An arginine on a strand of the target, the TnsA endonuclease N-terminal domain from Actinomycetes, stands out among the aromatic residues around it. That strand and a neighbouring helix form most of the site for an 83-residue minibinder.

Target sequence: MLLDFDPDVVALSAQPFWLRWHDGVRPRRHAPDFFVRRADGGGVVVDVRADDRIEPADAEAFAATAVACGQVGWLFRRVGVPDGVLVANVRWLARYRHPRCVGDGTLADRLVEVFAEPRSLFGGAAEVGDRIAVLPVLYHLLWCRRLVADLTGGLLGPSTAVGPAGWSR

Starting binder: NNVEVEVDFDEPIELIELKDDGDRYIFTYKTSKGYTYILIVSPQGVFLIMPRPDDPEDEKDVTLDVEKDDGDYKVKITARKVN

Folding the sequences together gives this model.
């Protein structure tokens, strides 16, 4: 997402919370796509949806989210779908969002060292150990932005260039 | 005062802030594990912002019950660890 590269953004969380509300008939729930913390301390809740893909239930959820955000001093933005590749990559990485992926931190520390200069995803992972053990940790580091890759230019794969935090700036 | 809130959690939980703007009440709760729940009771509706923990062992099955009776709100939040 282009929000990841905005210099005013200091933190980004995918699927940050559940919103629950009652619409007068039944209980409803919605999970916004992103929460963005800006350098000025401001919070922005972001949902991604193309203008031509908004169904009535979606519009209701976005409206409820906007109201709730306004009550707590957060901005709400609904943005058009940026790119199917980006969405696919973010959804893939979200599978590895759990902190337990890091374990005792040994593999994570090693991966940060190996990727101090940009290299292929599989090439760097192979230097650390067996891919089955290493890749979940590597994907977690990409999720947390301790390592970075271009999520818009193609699906994450063996040849994807991965580099240190701040590399593509 | 026309808003009653009951929280029934399987861990200690503390109300750490209440903002009362006359027509709007914002209750901020913090669990013993450090998670924040925000309940908003307003003319636009009753909303619960609840955490999505990264650790699955911290996930809770949460229920929000709202009763409105002659201008009074009774809100109950029930949370239990997911088995």
């Amino acid at each position: 997402m282009l929000l990841d590269f905005d210099p005013d953004v200091v933190a980004l969380s995918a699927q940050p919370f559940w919103l629950r509300w009652h619409d007068g008939v039944r209980p409803r729930r919605h999970a916004p796509d992103f929460f963005v913390r800006r350098a000025d301390g401001g919070g922005v809740v972001v949902d991604v949806r193309a203008d031509d893909r908004i169904e009535p239930a979606d519009a209701e959820a976005f409206a409820a989210t906007a109201v709730a955000c306004g009550q707590v001093g957060w901005l709400f933005r609904r943005v058009g779908v940026p790119d199917g590749v980006l969405v696919a990559n973010v959804r893939w990485l979200a599978r590895y969002r759990h902190p337990r992926c890091v374990g005792d931190g040994t593999l994570a520390d090693r991966l940060v060292e190996v990727f101090a200069e940009p290299r292929s995803l599989f090439g760097g992972a192979a230097e650390v150990g067996d891919r089955i053990a290493v890749l979940p940790v590597l994907y977690h580091l990409l999720w947390c932005r301790r390592l970075v890759a271009d999520l818009t230019g193609g699906l994450l794969g063996p040849s994807t260039a991965v580099g240190p935090a701040g590399w593509s700036r | 005062n026309n808003v009653e809130v009951e929280v029934d959690f399987d861990e200690p939980i503390e109300l750490i802030e209440l903002k009362d703007d006359g027509d709007r009440y914002i209750f901020t709760y913090k669990t013993s594990k450090g998670y924040t729940y925000i309940l908003i009771v307003s003319p636009q509706g009753v909303f619960l912002i609840m955490p999505r923990p990264d650790d699955p062992e911290d996930e809770k099955d949460v229920t929000l019950d709202v009763e409105k009776d002659d201008g009074d709100y009774k809100v109950k939040i029930t949370a239990r660890k997911v088995n």

The arginine is the target's R20. Binder strand 5 pairs with the backbone of target W18 and R20, while binder side chains reach the target helix from A64 to V72. Each step makes one or more swaps in the incumbent, the best binder so far. All structures and binding outcomes here are computed predictions, and none is measured.

## Step 1

Problem: Does P56->N/E57->A do anything to binding at all?

Solution: Not really; it is predicted to be neutral, and the incumbent stays. Binder loop residue P56 rests against target H98, whereas N56 has no lasting contact, nor does position 57 in either form. Binder D54 also loses its backbone hydrogen bond to H98, suggesting that these loop contacts contribute little.

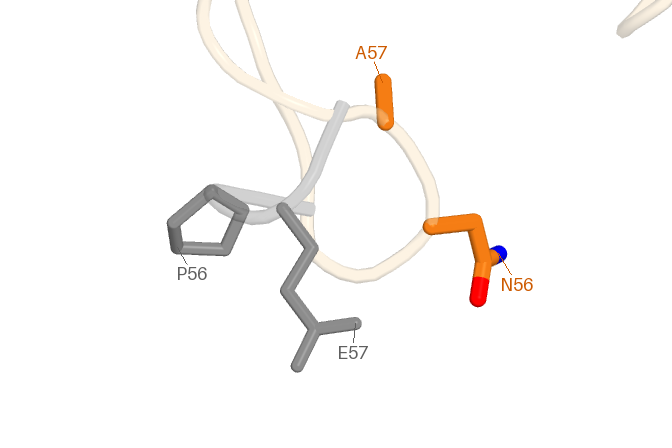
P56->N/E57->A, with old side chains gray and new ones orange; target residues, otherwise blue, are too distant to draw. Only one of the repeated predictions is pictured each time, with dashes for its possible hydrogen bonds; the text counts only contacts that most of the models share.

## Step 2

Problem: Could you say whether R24->H/I40->F/D54->N is favourable for binding?

Solution: No, it is predicted to be very unfavourable and is dropped. In the incumbent, R24 hydrogen-bonds to target Q71, I40 lies against the target helix, and D54 bonds to target H98. The variant cannot be placed reliably, and this step alone cannot apportion blame.

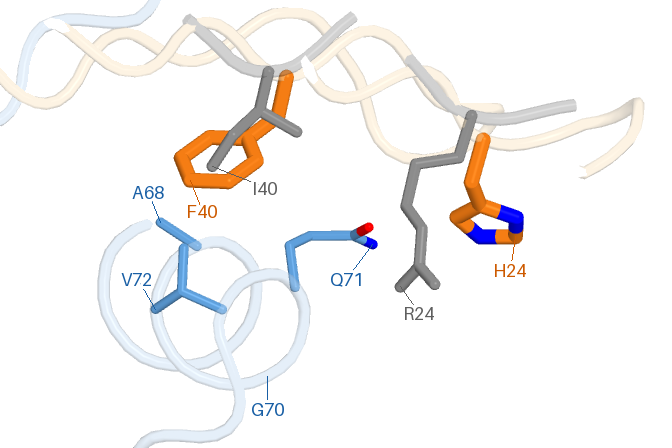
I40->F and R24->H beside target A68, G70, Q71 and V72.

## Step 3

Problem: True or false: F47->R would cost the binder some binding.

Solution: True; the predicted loss is large, so F47 stays. From strand 5, its ring bridges the target's strand (L19, W21) and helix (A64, V67, A68). Arginine loses L19 and A68, and its charge probably suits this hydrophobic pocket poorly.

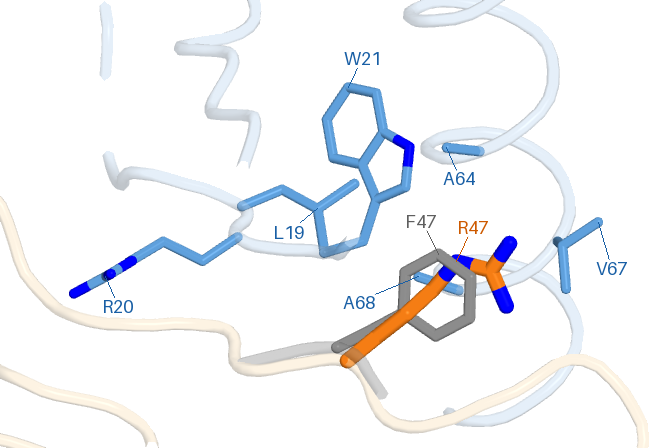
F47->R among target L19, W21, A64, V67 and A68.

## Step 4

Problem: Is binding lower or higher after M50->F/D54->L/D55->Q?

Solution: Neither; predicted binding is essentially the same, and the incumbent holds. On strand 5, F50 keeps methionine's backbone bond to target W18 and its packing against W18 and R20. The binder's altered loop lets go of target H98 and P99, which again seem dispensable.

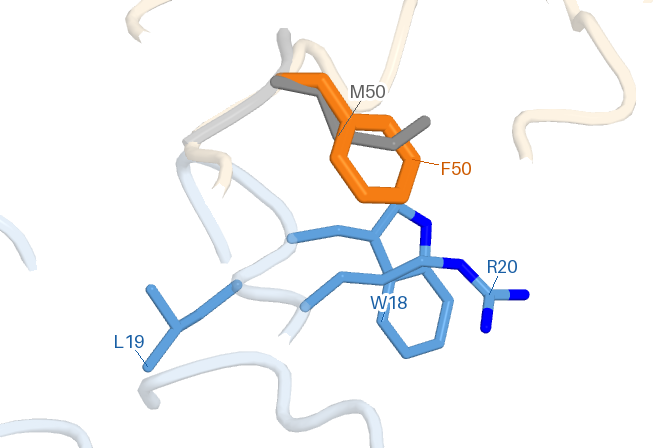
M50->F beside target W18, L19 and R20.

## Step 5

Problem: Does I40->F alone do anything to binding?

Solution: Yes, it greatly weakens predicted binding and is discarded. On strand 4, I40 fits against target A68, Q71 and V72; with phenylalanine, no dependable complex emerges. The ring is probably too bulky here, and this swap could by itself account for step 2.

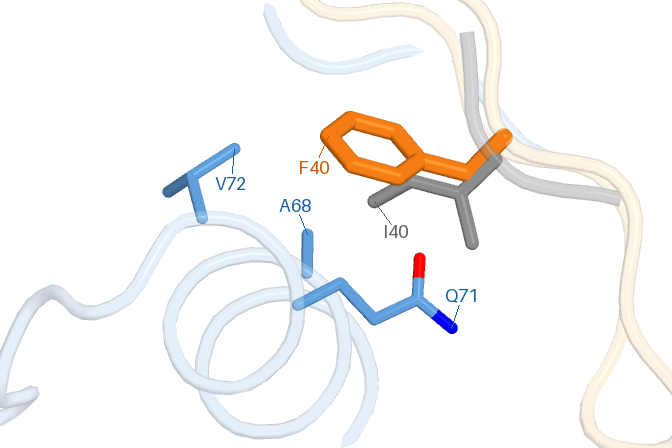
I40->F facing target A68, Q71 and V72.

## Step 6

Problem: Is F47->V a favourable change for binding?

Solution: No, it is modelled as strongly unfavourable, and F47 remains. The binder no longer settles convincingly on the target. Valine is hydrophobic, but probably too short to span the gap between the target's strand and helix.

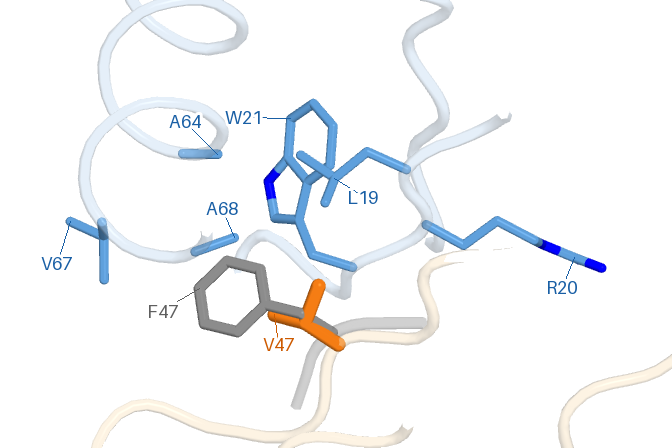
V replacing F at binder position 47, near target L19, W21, A64, V67 and A68.

## Step 7

Problem: True or false: V62->Y would cost some binding.

Solution: True; predicted binding falls, and the incumbent stands. On strand 6, tyrosine keeps valine's backbone hydrogen bond to target R20 and adds packing against it. That extra contact does not explain the loss, though a large ring may be awkward to accommodate.

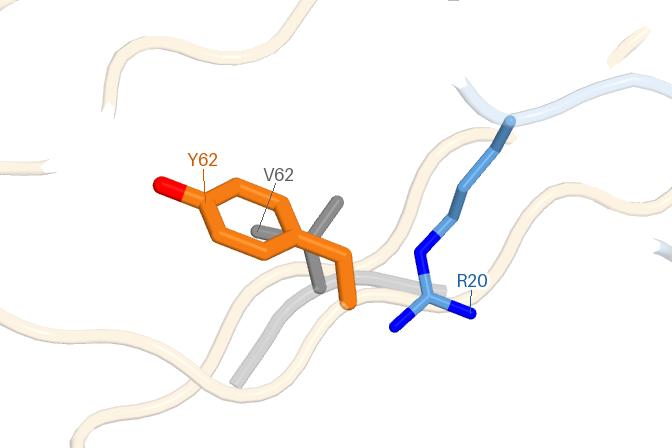
V62->Y next to target R20.

## Step 8

Problem: Is binding lower or higher after V62->A?

Solution: Higher, by prediction, and A62 joins the incumbent. The backbone bond to target R20 persists, while binder D61 gains a salt bridge to R20 and binder L48 packs against it. Binder R52 also gains a backbone bond to target P16. A smaller side chain may let its neighbours close around R20.

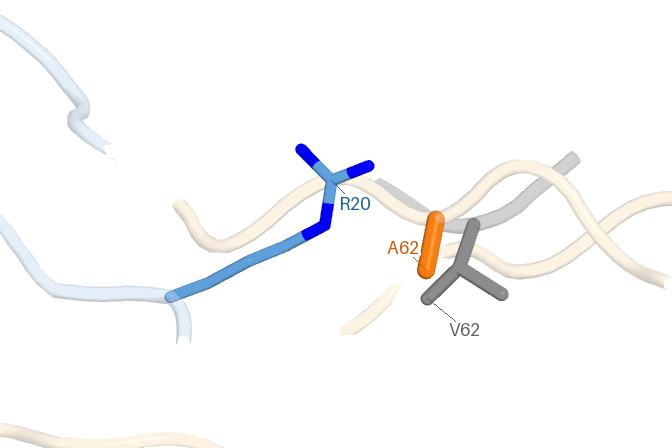
V62->A next to target R20.

## Step 9

Problem: Does R24->F affect binding at all?

Solution: Yes, it weakens predicted binding and is not kept. The binder's loop arginine both touches and hydrogen-bonds to target Q71. Phenylalanine still touches it, but its rigid ring cannot make the bond; either shape or lost polarity could matter.

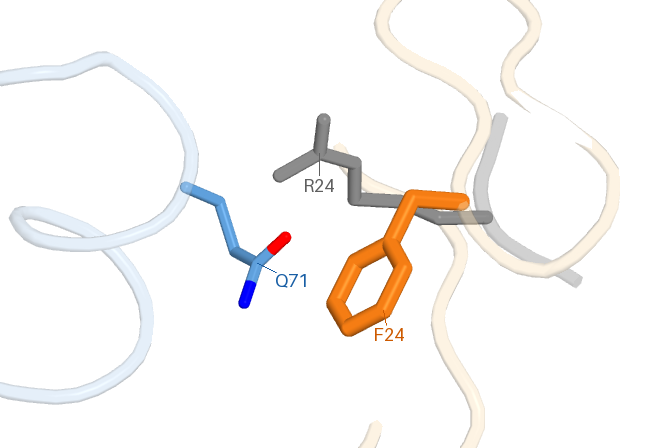
R24->F beside target Q71.

## Step 10

Problem: Could you say whether R24->L is favourable?

Solution: It is computed to be neutral, so R24 stays. Leucine also contacts target Q71 without a hydrogen bond. The bond therefore looks optional, and phenylalanine's penalty more likely comes from its size or shape.

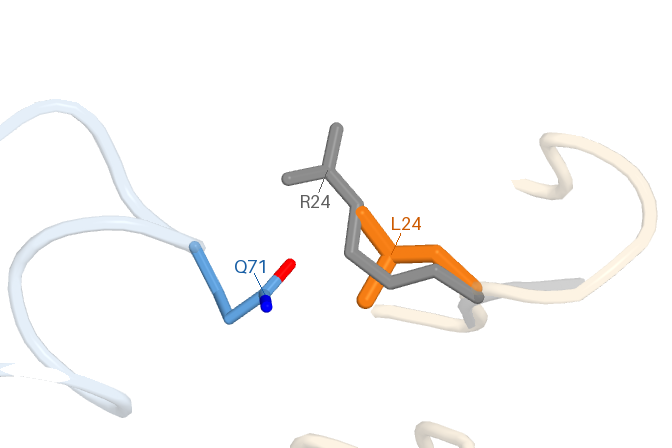
R24->L beside target Q71.

## Step 11

Problem: True or false: F47->I/M50->V would cost some binding.

Solution: True; predicted binding drops sharply, and neither swap is kept. The incumbent's F47 fills the pocket and its M50 lies across target W18 and R20, but the variant has no trustworthy placement. Step 6 makes the missing ring the likelier cause, although the swaps are not separated.

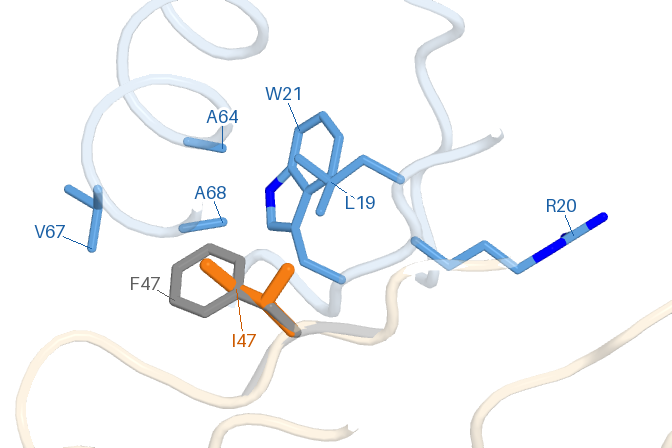
F47->I laid onto the earlier design's pose, near target L19, W21, A64, V67 and A68.

## Step 12

Problem: Is binding lower or higher after F47->Q?

Solution: Lower, in the prediction, so the incumbent is unchanged. Glutamine reaches target L19, W21 and A68 and hydrogen-bonds to the backbone of A64 and A68, but loses V67. Binder D61's salt bridge also goes. The new bonds may partly compensate for the ring, making this milder than arginine or valine.

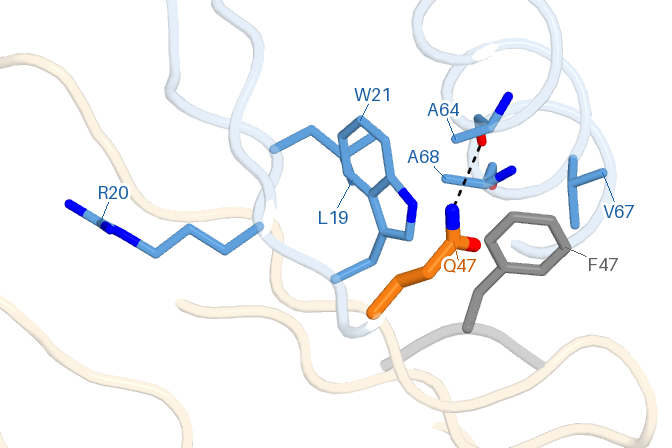
F47->Q among target L19, W21, A64, V67 and A68.

## Step 13

Problem: Does I40->H/A62->E do anything to binding?

Solution: Yes, it severely weakens modelled binding and is dropped. Glutamate could in principle pair with target R20, but there is no reliable complex to show it. Histidine puts a polar ring where I40 meets the target helix, recalling step 5, though either swap may contribute.

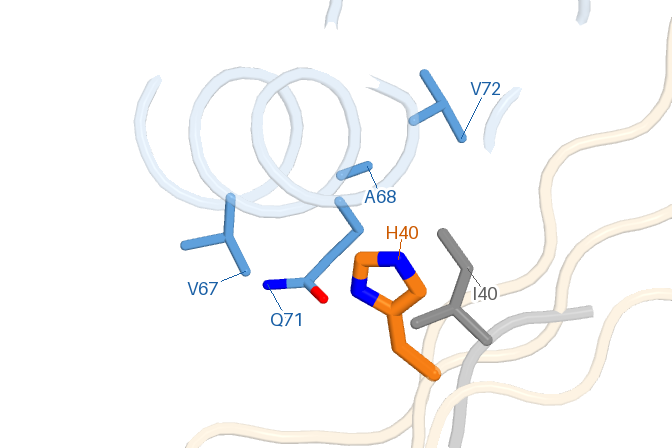
I40->H facing target V67, A68, Q71 and V72.

## Step 14

Problem: Is I38->V/V46->L/F47->Y favourable for binding?

Solution: No, it is predicted to be highly unfavourable, and the incumbent stays. Binder strand positions 38 and 46 only graze the target before and after, and Y47 meets the same residues as F47. The contacts leave the loss unexplained; burying tyrosine's hydroxyl is one possibility.

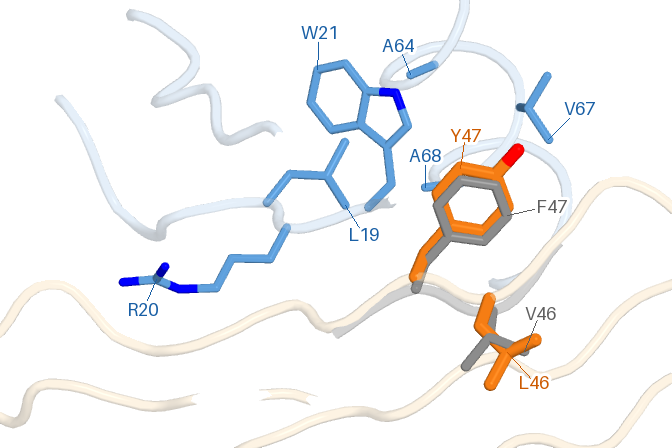
F47->Y and V46->L near target L19, R20, W21, A64, V67 and A68.

## Step 15

Problem: True or false: M50->W would cost some binding.

Solution: False; predicted binding is retained, though M50 stays for want of a gain. Tryptophan keeps the contacts with target W18 and R20 and reaches target R29, which also pairs with binder D61. Binder Q44, L48 and I49 each lose some packing, perhaps offsetting this.

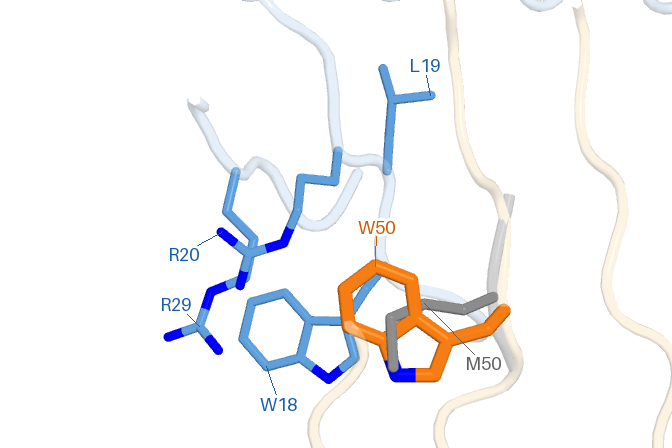
M50->W beside target W18, L19, R20 and R29.

## Step 16

Problem: Is binding lower or higher after M50->I/R52->I?

Solution: Higher, as computed, and both swaps enter the incumbent. I50 keeps methionine's contacts. In the following loop, I52 gives up arginine's hydrogen bond to target Q15 but still covers Q15 through W18 and bonds to P16's backbone. Binder D54 and D55 newly reach target W143 and P99, respectively. An uncharged, hydrophobic side chain may suit the patch around target P16 and F17, but neither swap is tested alone.

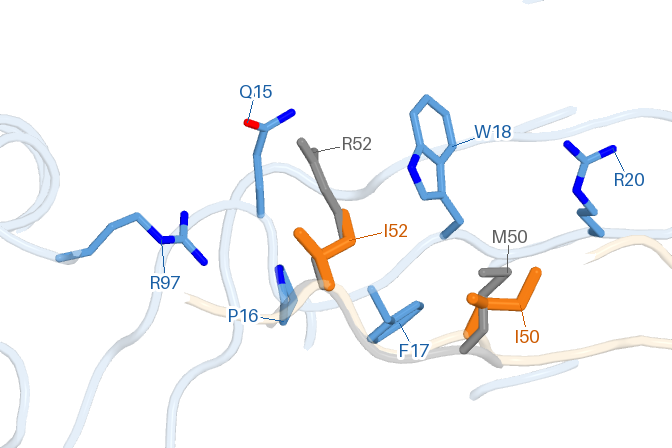
R52->I and M50->I with target Q15, P16, F17, W18, R20 and R97.

## Step 17

Problem: Does E11->I/Q44->E/I50->Q do anything to binding?

Solution: Yes, it strengthens predicted binding, and all three swaps are kept. Q50 retains its hold on target W18 and trades packing against R20 for a hydrogen bond, a natural pairing of amide and arginine. Binder loop residue E44 meets target V67 and Q71 as glutamine does, and position 11 has no stable target contact either way. The contacts with target W143 and P99 disappear. The new bond may help, but credit belongs to the set.

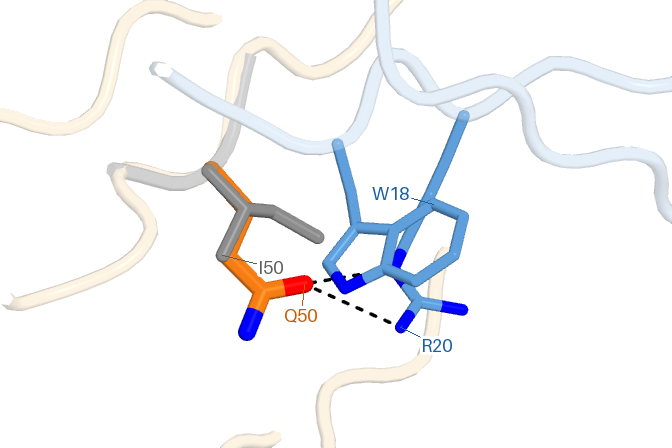
I50->Q beside target W18 and R20.

## What the target wants

The best design comes from step 17 and is predicted to bind far better than the start. It carries E11->I/Q44->E/M50->Q/R52->I/V62->A.

Final binder: NNVEVEVDFDIPIELIELKDDGDRYIFTYKTSKGYTYILIVSPEGVFLIQPIPDDPEDEKDATLDVEKDDGDYKVKITARKVN

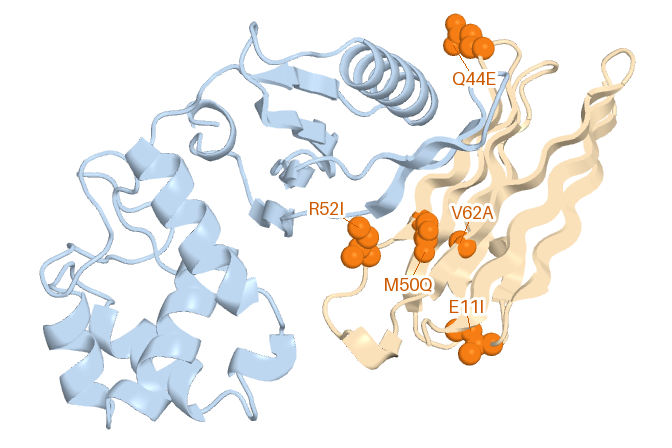
The final complex, with the target pale blue, the binder pale orange and side chains that differ from the start as orange spheres.

The predictions favor a binder whose backbone at 48, 50 and 52 pairs with target R20, W18 and P16. They favor two hydrophobic anchors on the binder: F47 between the target's strand and helix, and I40 against the helix. Every variant that replaces F47 or puts a ring at 40 loses predicted binding, so both moves are best avoided.

Around target R20, they favor a small residue at binder position 62, with alanine ahead of valine and tyrosine behind, alongside a salt bridge from binder D61 and packing from L48 and L64. Binder position 50 accepts varied side chains; Q50, I52 and E44 appear in the best design, though each arrives with other swaps. Facing target Q71, binder position 24 does better with arginine or leucine than with phenylalanine, while the binder's loop from 54 to 57 appears to tolerate change.